# Mutating a nanobody against a DUF2795 protein

The starting design is a nanobody modelled against a mostly helical patch of a DUF2795 domain-containing protein from Micromonosporaceae.

Target: MRFSPHFLKYLHPEIFPAQRDTLISAAIKAGAPDEVLEKLGAVDSQEEFTLRRLAQALAETRLSESR

Starting nanobody: QVQLVETGGGLVQPGGSLRLSCTASGFISSNNSATWYRQAPGKQRELVAVIFSSGNSANYTDSVRGRFTISRDNTKNMVYLQMNSLKPEDTAVYYCNVGNSNSWGQGTQVTVSS

Predicted starting complex, target first:
């Protein structure tokens, strides 16, 4: 199975695990668009995300928005 | 390529307020986010606040939420940080940035001390 979520363009695996504010800062430096930054802003600020956990959290946020 | 100048820092007592300003010159697009960071002695630079290019929303580090407000005026290429209810823990040099710029200004010192 190929795992290639859109946010990996802006968040290198080397930065993980990381908390929300670190992820946002890295994404900004990588040139992430507002859509990515806004979604990162919505995740739990205290969780230390692995790459897999972040992918899950962002997918959950997208499902919530579609309702 | 972007020139950044931070102003508005100073010495204030706990509970006081300051308003920081950031002038961004050079090439700047209304499609860029704008960000405030801070760096206290012996610590790494940390995110304080980001305002997205739409201007509709902002995100804040937890320790400043409810006390600090980031705003922007794209017609003047200005970014602001209103800091209320200041605490000694907010003591740091504050830096702004826009988009993914690798350029940094000198920052502005904020010192909160009784």
């Amino acid at each position: 199975m190929r795992f290639s979520p859109h946010f990996l363009k802006y968040l290198h695996p080397e930065i993980f695990p990381a908390q929300r504010d670190t992820l946002i800062s890295a994404a900004i430096k990588a040139g992430a668009p507002d859509e990515v930054l806004e979604k990162l802003g919505a995740v739990d600020s205290q969780e230390e995300f692995t790459l897999r956990r972040l992918a899950q959290a962002l997918a959950e946020t997208r499902l919530s928005e579609s309702r | 390529q972007v020139q950044l100048v931070e102003t508005g820092g100073g010495l204030v007592q706990p509970g006081g307020s300051l308003r920081l300003s950031c002038t961004a010159s050079g090439f700047i697009s209304s499609n860029n986010s704008a960000t405030w960071y801070r760096q206290a002695p012996g610590k790494q630079r940390e995110l304080v606040a980001v305002i997205f290019s739409s201007g509709n929303s902002a995100n804040y580090t937890d320790s400043v939420r409810g006390r600090f407000t980031i705003s922007r005026d794209n017609t003047k290429n200005m970014v602001y940080l209103q800091m209320n209810s200041l605490k000694p823990e907010d003591t740091a040099v504050y830096y702004c940035n826009v988009g993914n710029s690798n350029s940094w200004g000198q920052g502005t010192q904020v010192t909160v001390s009784s």

Numbering is sequential along each chain, not by an antibody scheme. The binder's CDR2 lies against target I28, D34, L37 and E38, and its CDR3 against K29 and G31. Its framework meets target R20, D21, I24 and S45. All structures and binding outcomes here are computed, with no experiment behind them.

## 1. F52H

Binder F52, in CDR2, rests against target D34, L37 and E38. Would the nanobody bind better or worse after F52H?

Far worse, the prediction says, and no reliable pose emerges. The smaller, more polar ring probably covers L37 poorly.

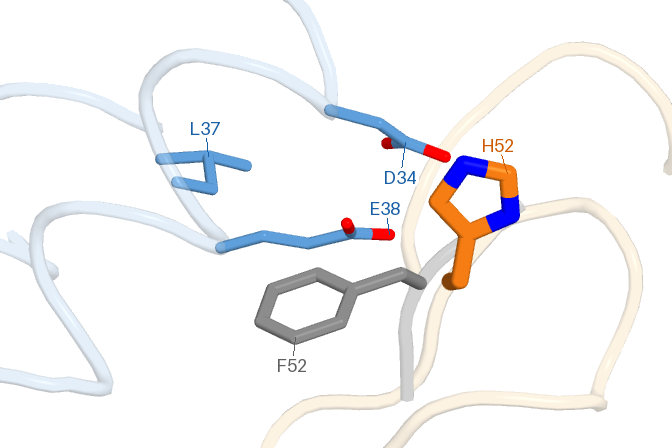
F52H is laid onto the earlier pose, with the old side chain gray, the new one orange and target D34, L37 and E38 blue. Throughout, dashed lines are the polar contacts of just the one model drawn; the description keeps to bonds found in a majority of the models.

## 2. N100H

Binder N100, in CDR3, lies against target K29 and G31. Does N100H do anything to binding at all?

Not really; it is predicted to be neutral. Histidine keeps both contacts, so either side chain seems to fit. Binder Y37 gains a hydrogen bond to target S25, but the starting design stays the running best.

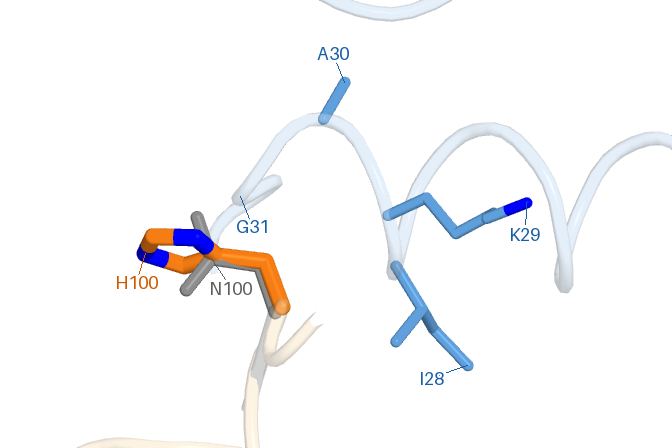
N100H is shown with target I28, K29, A30 and G31.

## 3. S57T

Binder S57, in CDR2, grazes target E38. What does S57T do to binding?

Nothing notable; predicted binding holds steady, and the mutation is not kept. Threonine also only grazes E38. Binder N59 gains packing and a hydrogen bond with the backbone of target G41, perhaps offset by binder S54 losing its backbone hydrogen bond to target D34.

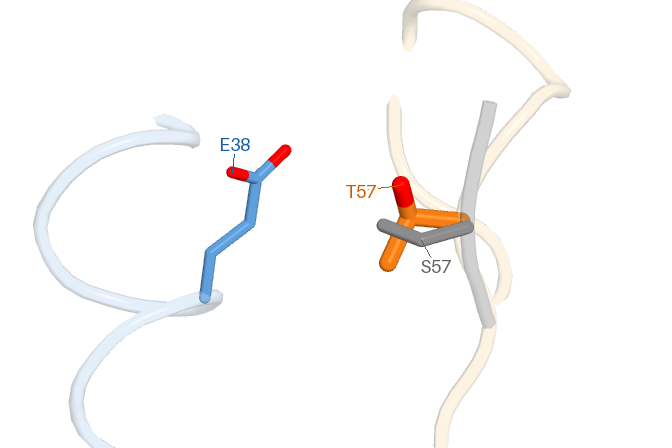
S57T is shown with target E38.

## 4. V50L+S57H

In the binder's CDR2, V50 presses on target I28, while S57 brushes target E38. Would binding be better or worse after V50L+S57H?

Worse, as modelled. L50 only skims target I24, I28 and L37, H57 stays marginal, and binder S54 loses its bond to target D34. Leucine may fit less snugly than valine, though neither mutation can be blamed alone.

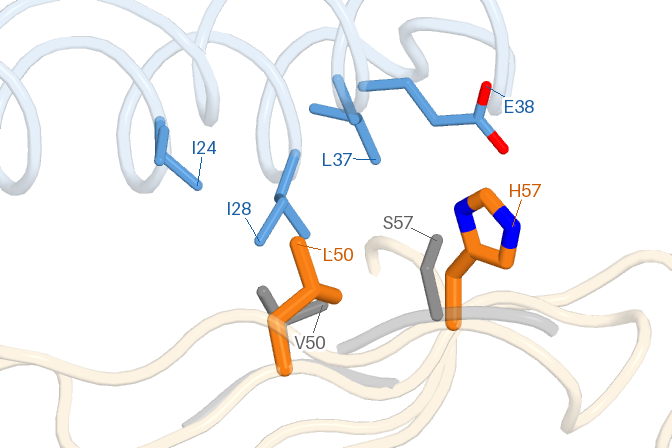
V50L+S57H is shown with target I24, I28, L37 and E38.

## 5. S33N+N59Y

Binder S33, in CDR1, lightly touches target I28, D34 and L37. Binder N59, in CDR2, sits loosely by target R20, D21, I24 and G41. Does S33N+N59Y affect binding at all?

Yes, it strengthens predicted binding and becomes the running best. Y59 packs against all those neighbours and hydrogen-bonds to R20 and D21, while N33 makes only glancing contact. Binder S54, Y60 and T61 lose hydrogen bonds, with T61 now resting on target D21. The tyrosine ring plausibly fills spare room, but the pair shares the credit.

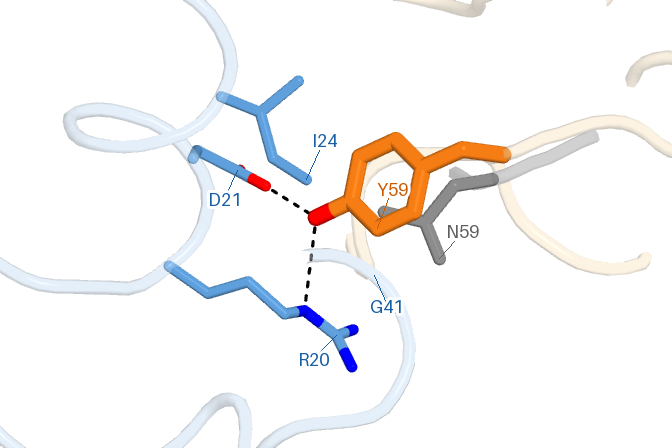
N59Y is shown with target R20, D21, I24 and G41.

## 6. G99K+N100G

In the binder's CDR3, G99 grazes target I28, and N100 lies against target K29 and G31. What does G99K+N100G do to binding?

It weakens it in the prediction. K99 still only grazes I28, and G100 scarcely reaches I28 and K29. Losing the asparagine's packing, the flexibility of G99, or both could be responsible.

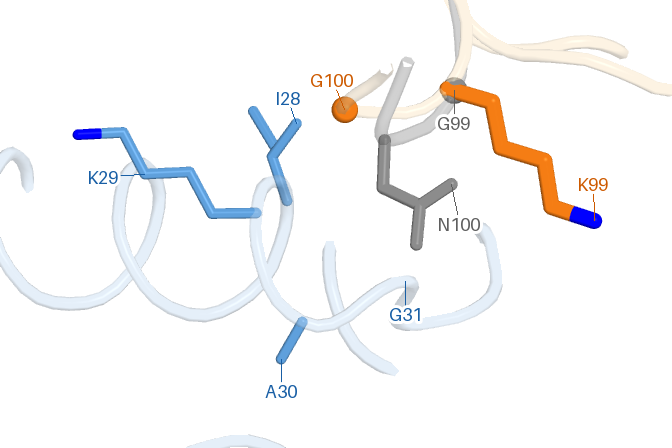
G99K+N100G is shown with target I28, K29, A30 and G31.

## 7. Y59W

Binder Y59 covers target R20, D21, I24 and G41, hydrogen-bonding to R20 and D21. Would the nanobody bind better or worse after Y59W?

Neither; binding is expected to be similar, and Y59 stays. Tryptophan keeps the packing without those hydrogen bonds. Binder L47 gains contact with target I28, and binder T61 trades packing for a hydrogen bond to D21. A broad aromatic face may matter more here than the hydroxyl.

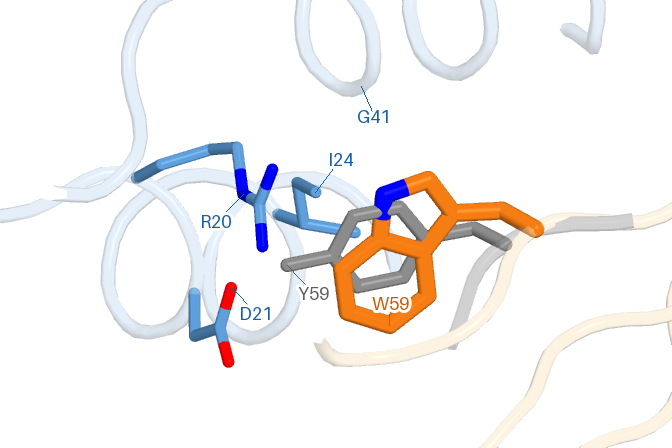
Y59W is shown with target R20, D21, I24 and G41.

## 8. F52K

Binder F52 contacts target L37 and the acidic D34 and E38. Does F52K do anything to binding?

Yes, it greatly weakens computed binding, leaving no dependable pose. Despite the nearby acids, a flexible, positive side chain apparently cannot replace a flat, nonpolar ring.

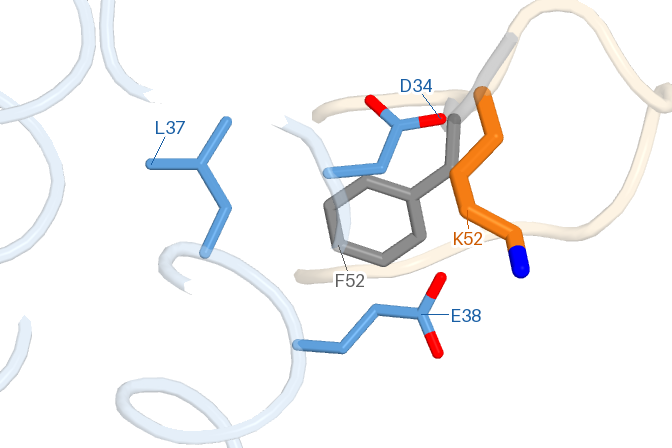
F52K is laid onto the earlier pose beside target D34, L37 and E38.

## 9. N56D

Binder N56, in CDR2, has no consistent contact with the target. What does N56D do to binding?

It strengthens predicted binding and joins the running best. D56 makes no lasting contact either, so the contacts do not explain the gain.

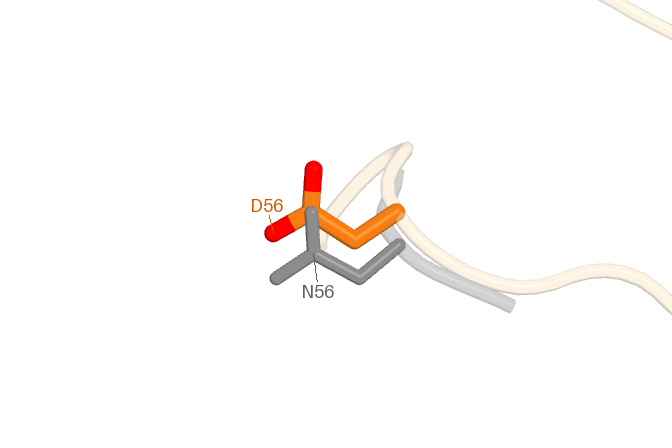
N56D is shown with no target residue near enough to draw.

## 10. F52P

Binder F52 still sits against target D34, L37 and E38. Would binding be better or worse after F52P?

Far worse, by prediction, and the nanobody cannot be placed with confidence. Proline removes the aromatic surface and may also distort the CDR2 backbone.

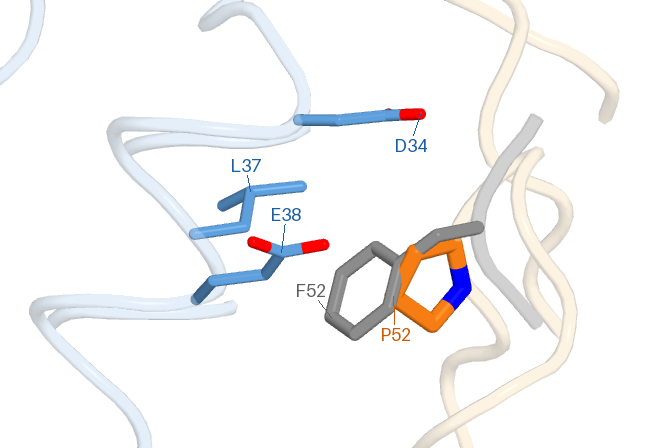
F52P is shown with target D34, L37 and E38.

## 11. T35K

Binder T35, in CDR1, just reaches target I28. Does T35K change binding at all?

Yes, it sharply weakens modelled binding. K35 forms a salt bridge with target D34, but in a different pose. The long, charged side chain probably does not fit the original arrangement.

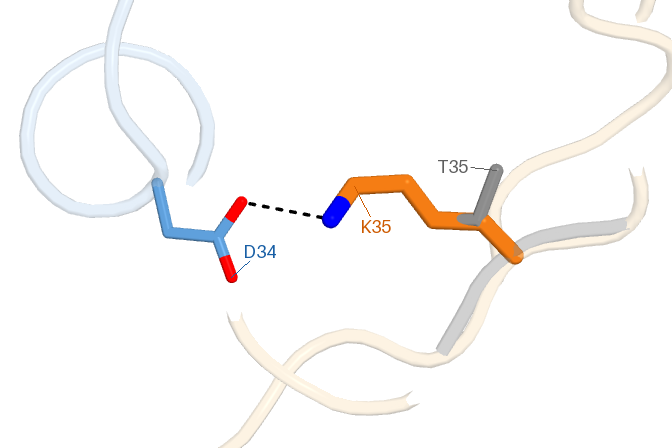
T35K is shown with target D34, with the old binder laid onto the new pose.

## 12. V50W

Binder V50 presses on target I28. What does V50W do to binding?

It weakens predicted binding severely, and no trustworthy pose is found. Tryptophan is probably too bulky for the space against this helix.

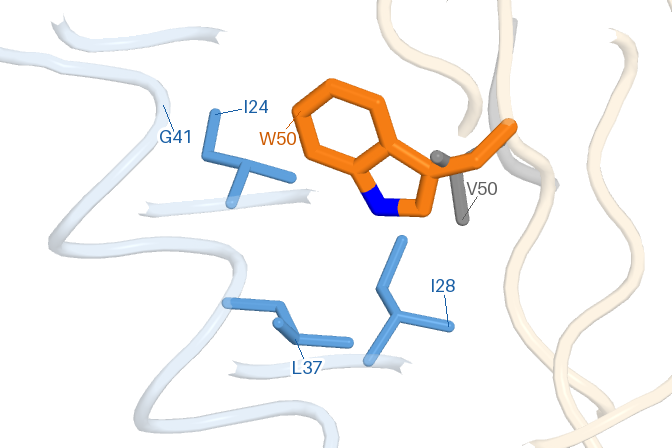
V50W is shown with target I24, I28, L37 and G41.

## 13. N33Y

Binder N33 brushes target I28, A32, D34 and L37. Would the nanobody bind better or worse after N33Y?

Far worse, as computed. Y33 packs against I28, D34 and L37 and hydrogen-bonds to the A32 backbone, while binder S57 gains a hydrogen bond to target E38. However, binder L47 and V50 lose their packing on target D21 and I28, respectively. The ring may make its own contacts while propping the neighbouring interface open.

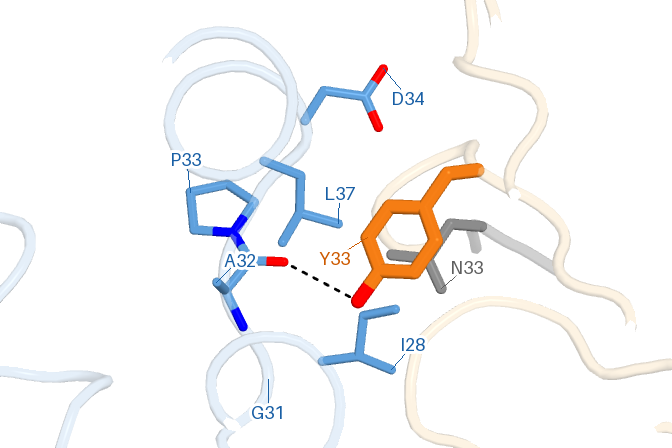
N33Y is shown with target I28, G31, A32, P33, D34 and L37.

## 14. G99S

Binder G99 makes faint contact with target I28. Does G99S do anything to binding?

Yes, predicted binding becomes much weaker. S99 has no stable target contact. Binder N100 gains a hydrogen bond to the backbone of target K29 but stops packing on G31, and binder L47 loses its packing on target D21. Glycine may permit a loop shape that other residues disfavor, which would also fit G99K+N100G.

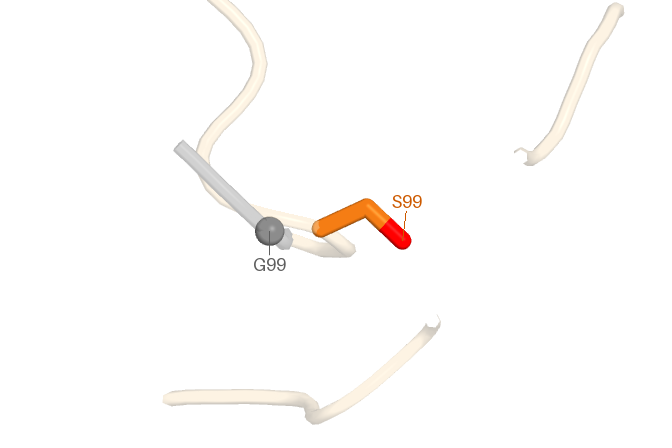
G99S is shown with no target residue near enough to draw.

## 15. F52Y

The ring of binder F52 lies on target D34, L37 and E38. What does F52Y do to binding?

Nothing notable; modelled binding holds steady, and F52 stays. Tyrosine keeps the same contacts, suggesting that the six-membered aromatic ring is what counts.

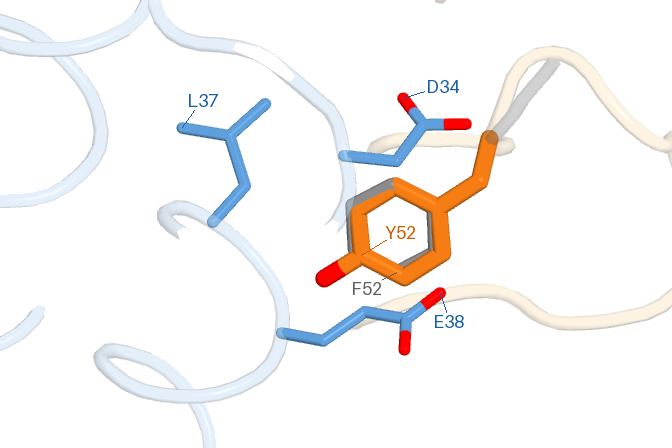
F52Y is shown with target D34, L37 and E38.

## 16. S53E

Binder S53, in CDR2, hydrogen-bonds to target D34 through both backbone and side chain. Would binding be better or worse after S53E?

Better, according to the prediction, and the mutation is kept. E53 retains the backbone bond but puts a negative charge near D34, and binder V50 loses its packing on target I28. Binder N33 gains a hydrogen bond to D34, which may compensate, though the contacts do not fully explain the gain.

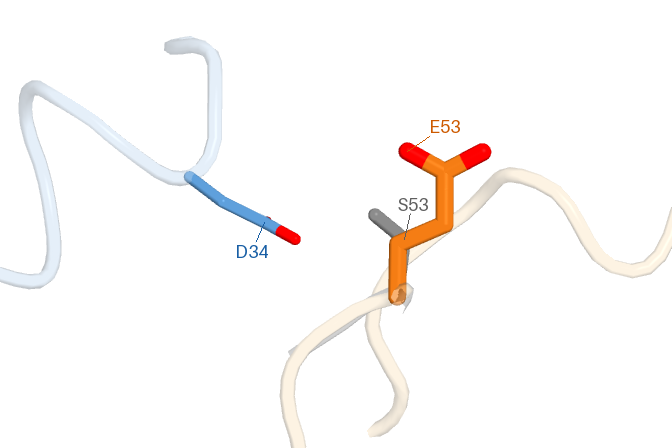
S53E is shown with target D34.

## What this target wants

The best design overall carries S33N+S53E+N56D+N59Y. It has a confidently modelled interface and is predicted to bind far better than the start.

Final nanobody: QVQLVETGGGLVQPGGSLRLSCTASGFISSNNNATWYRQAPGKQRELVAVIFESGDSAYYTDSVRGRFTISRDNTKNMVYLQMNSLKPEDTAVYYCNVGNSNSWGQGTQVTVSS

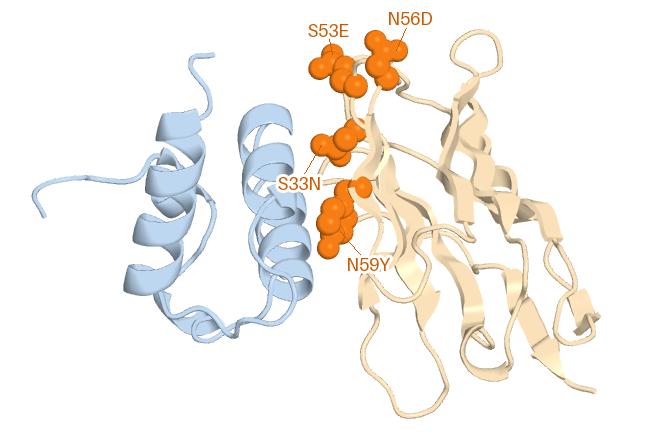
The final complex shows the target in pale blue and the binder in pale orange, with mutated side chains as orange spheres.

The predictions favor aromatic anchors in the binder: phenylalanine or tyrosine at 52, against target D34, L37 and E38, and tyrosine or tryptophan at 59, over target R20, D21, I24 and G41. Binder N33 and the backbone at 53 supply hydrogen bonds to target D34. Glutamate at 53 and aspartate at 56 are favored for less clear reasons.

Around these, binder L47 packs against target D21 and I24, binder T61 hydrogen-bonds to D21, and binder D62 forms a salt bridge with target R20. Asparagine or histidine at binder position 100 covers target K29 and G31.

The predictions also favor keeping the binder compact near target I28, with N33, T35, V50 and G99. They disfavor histidine, lysine or proline at 52, large rings at 33 or 50, lysine at 35, and even serine at 99. A new contact appears to be worth little if it unsettles the rest of the interface.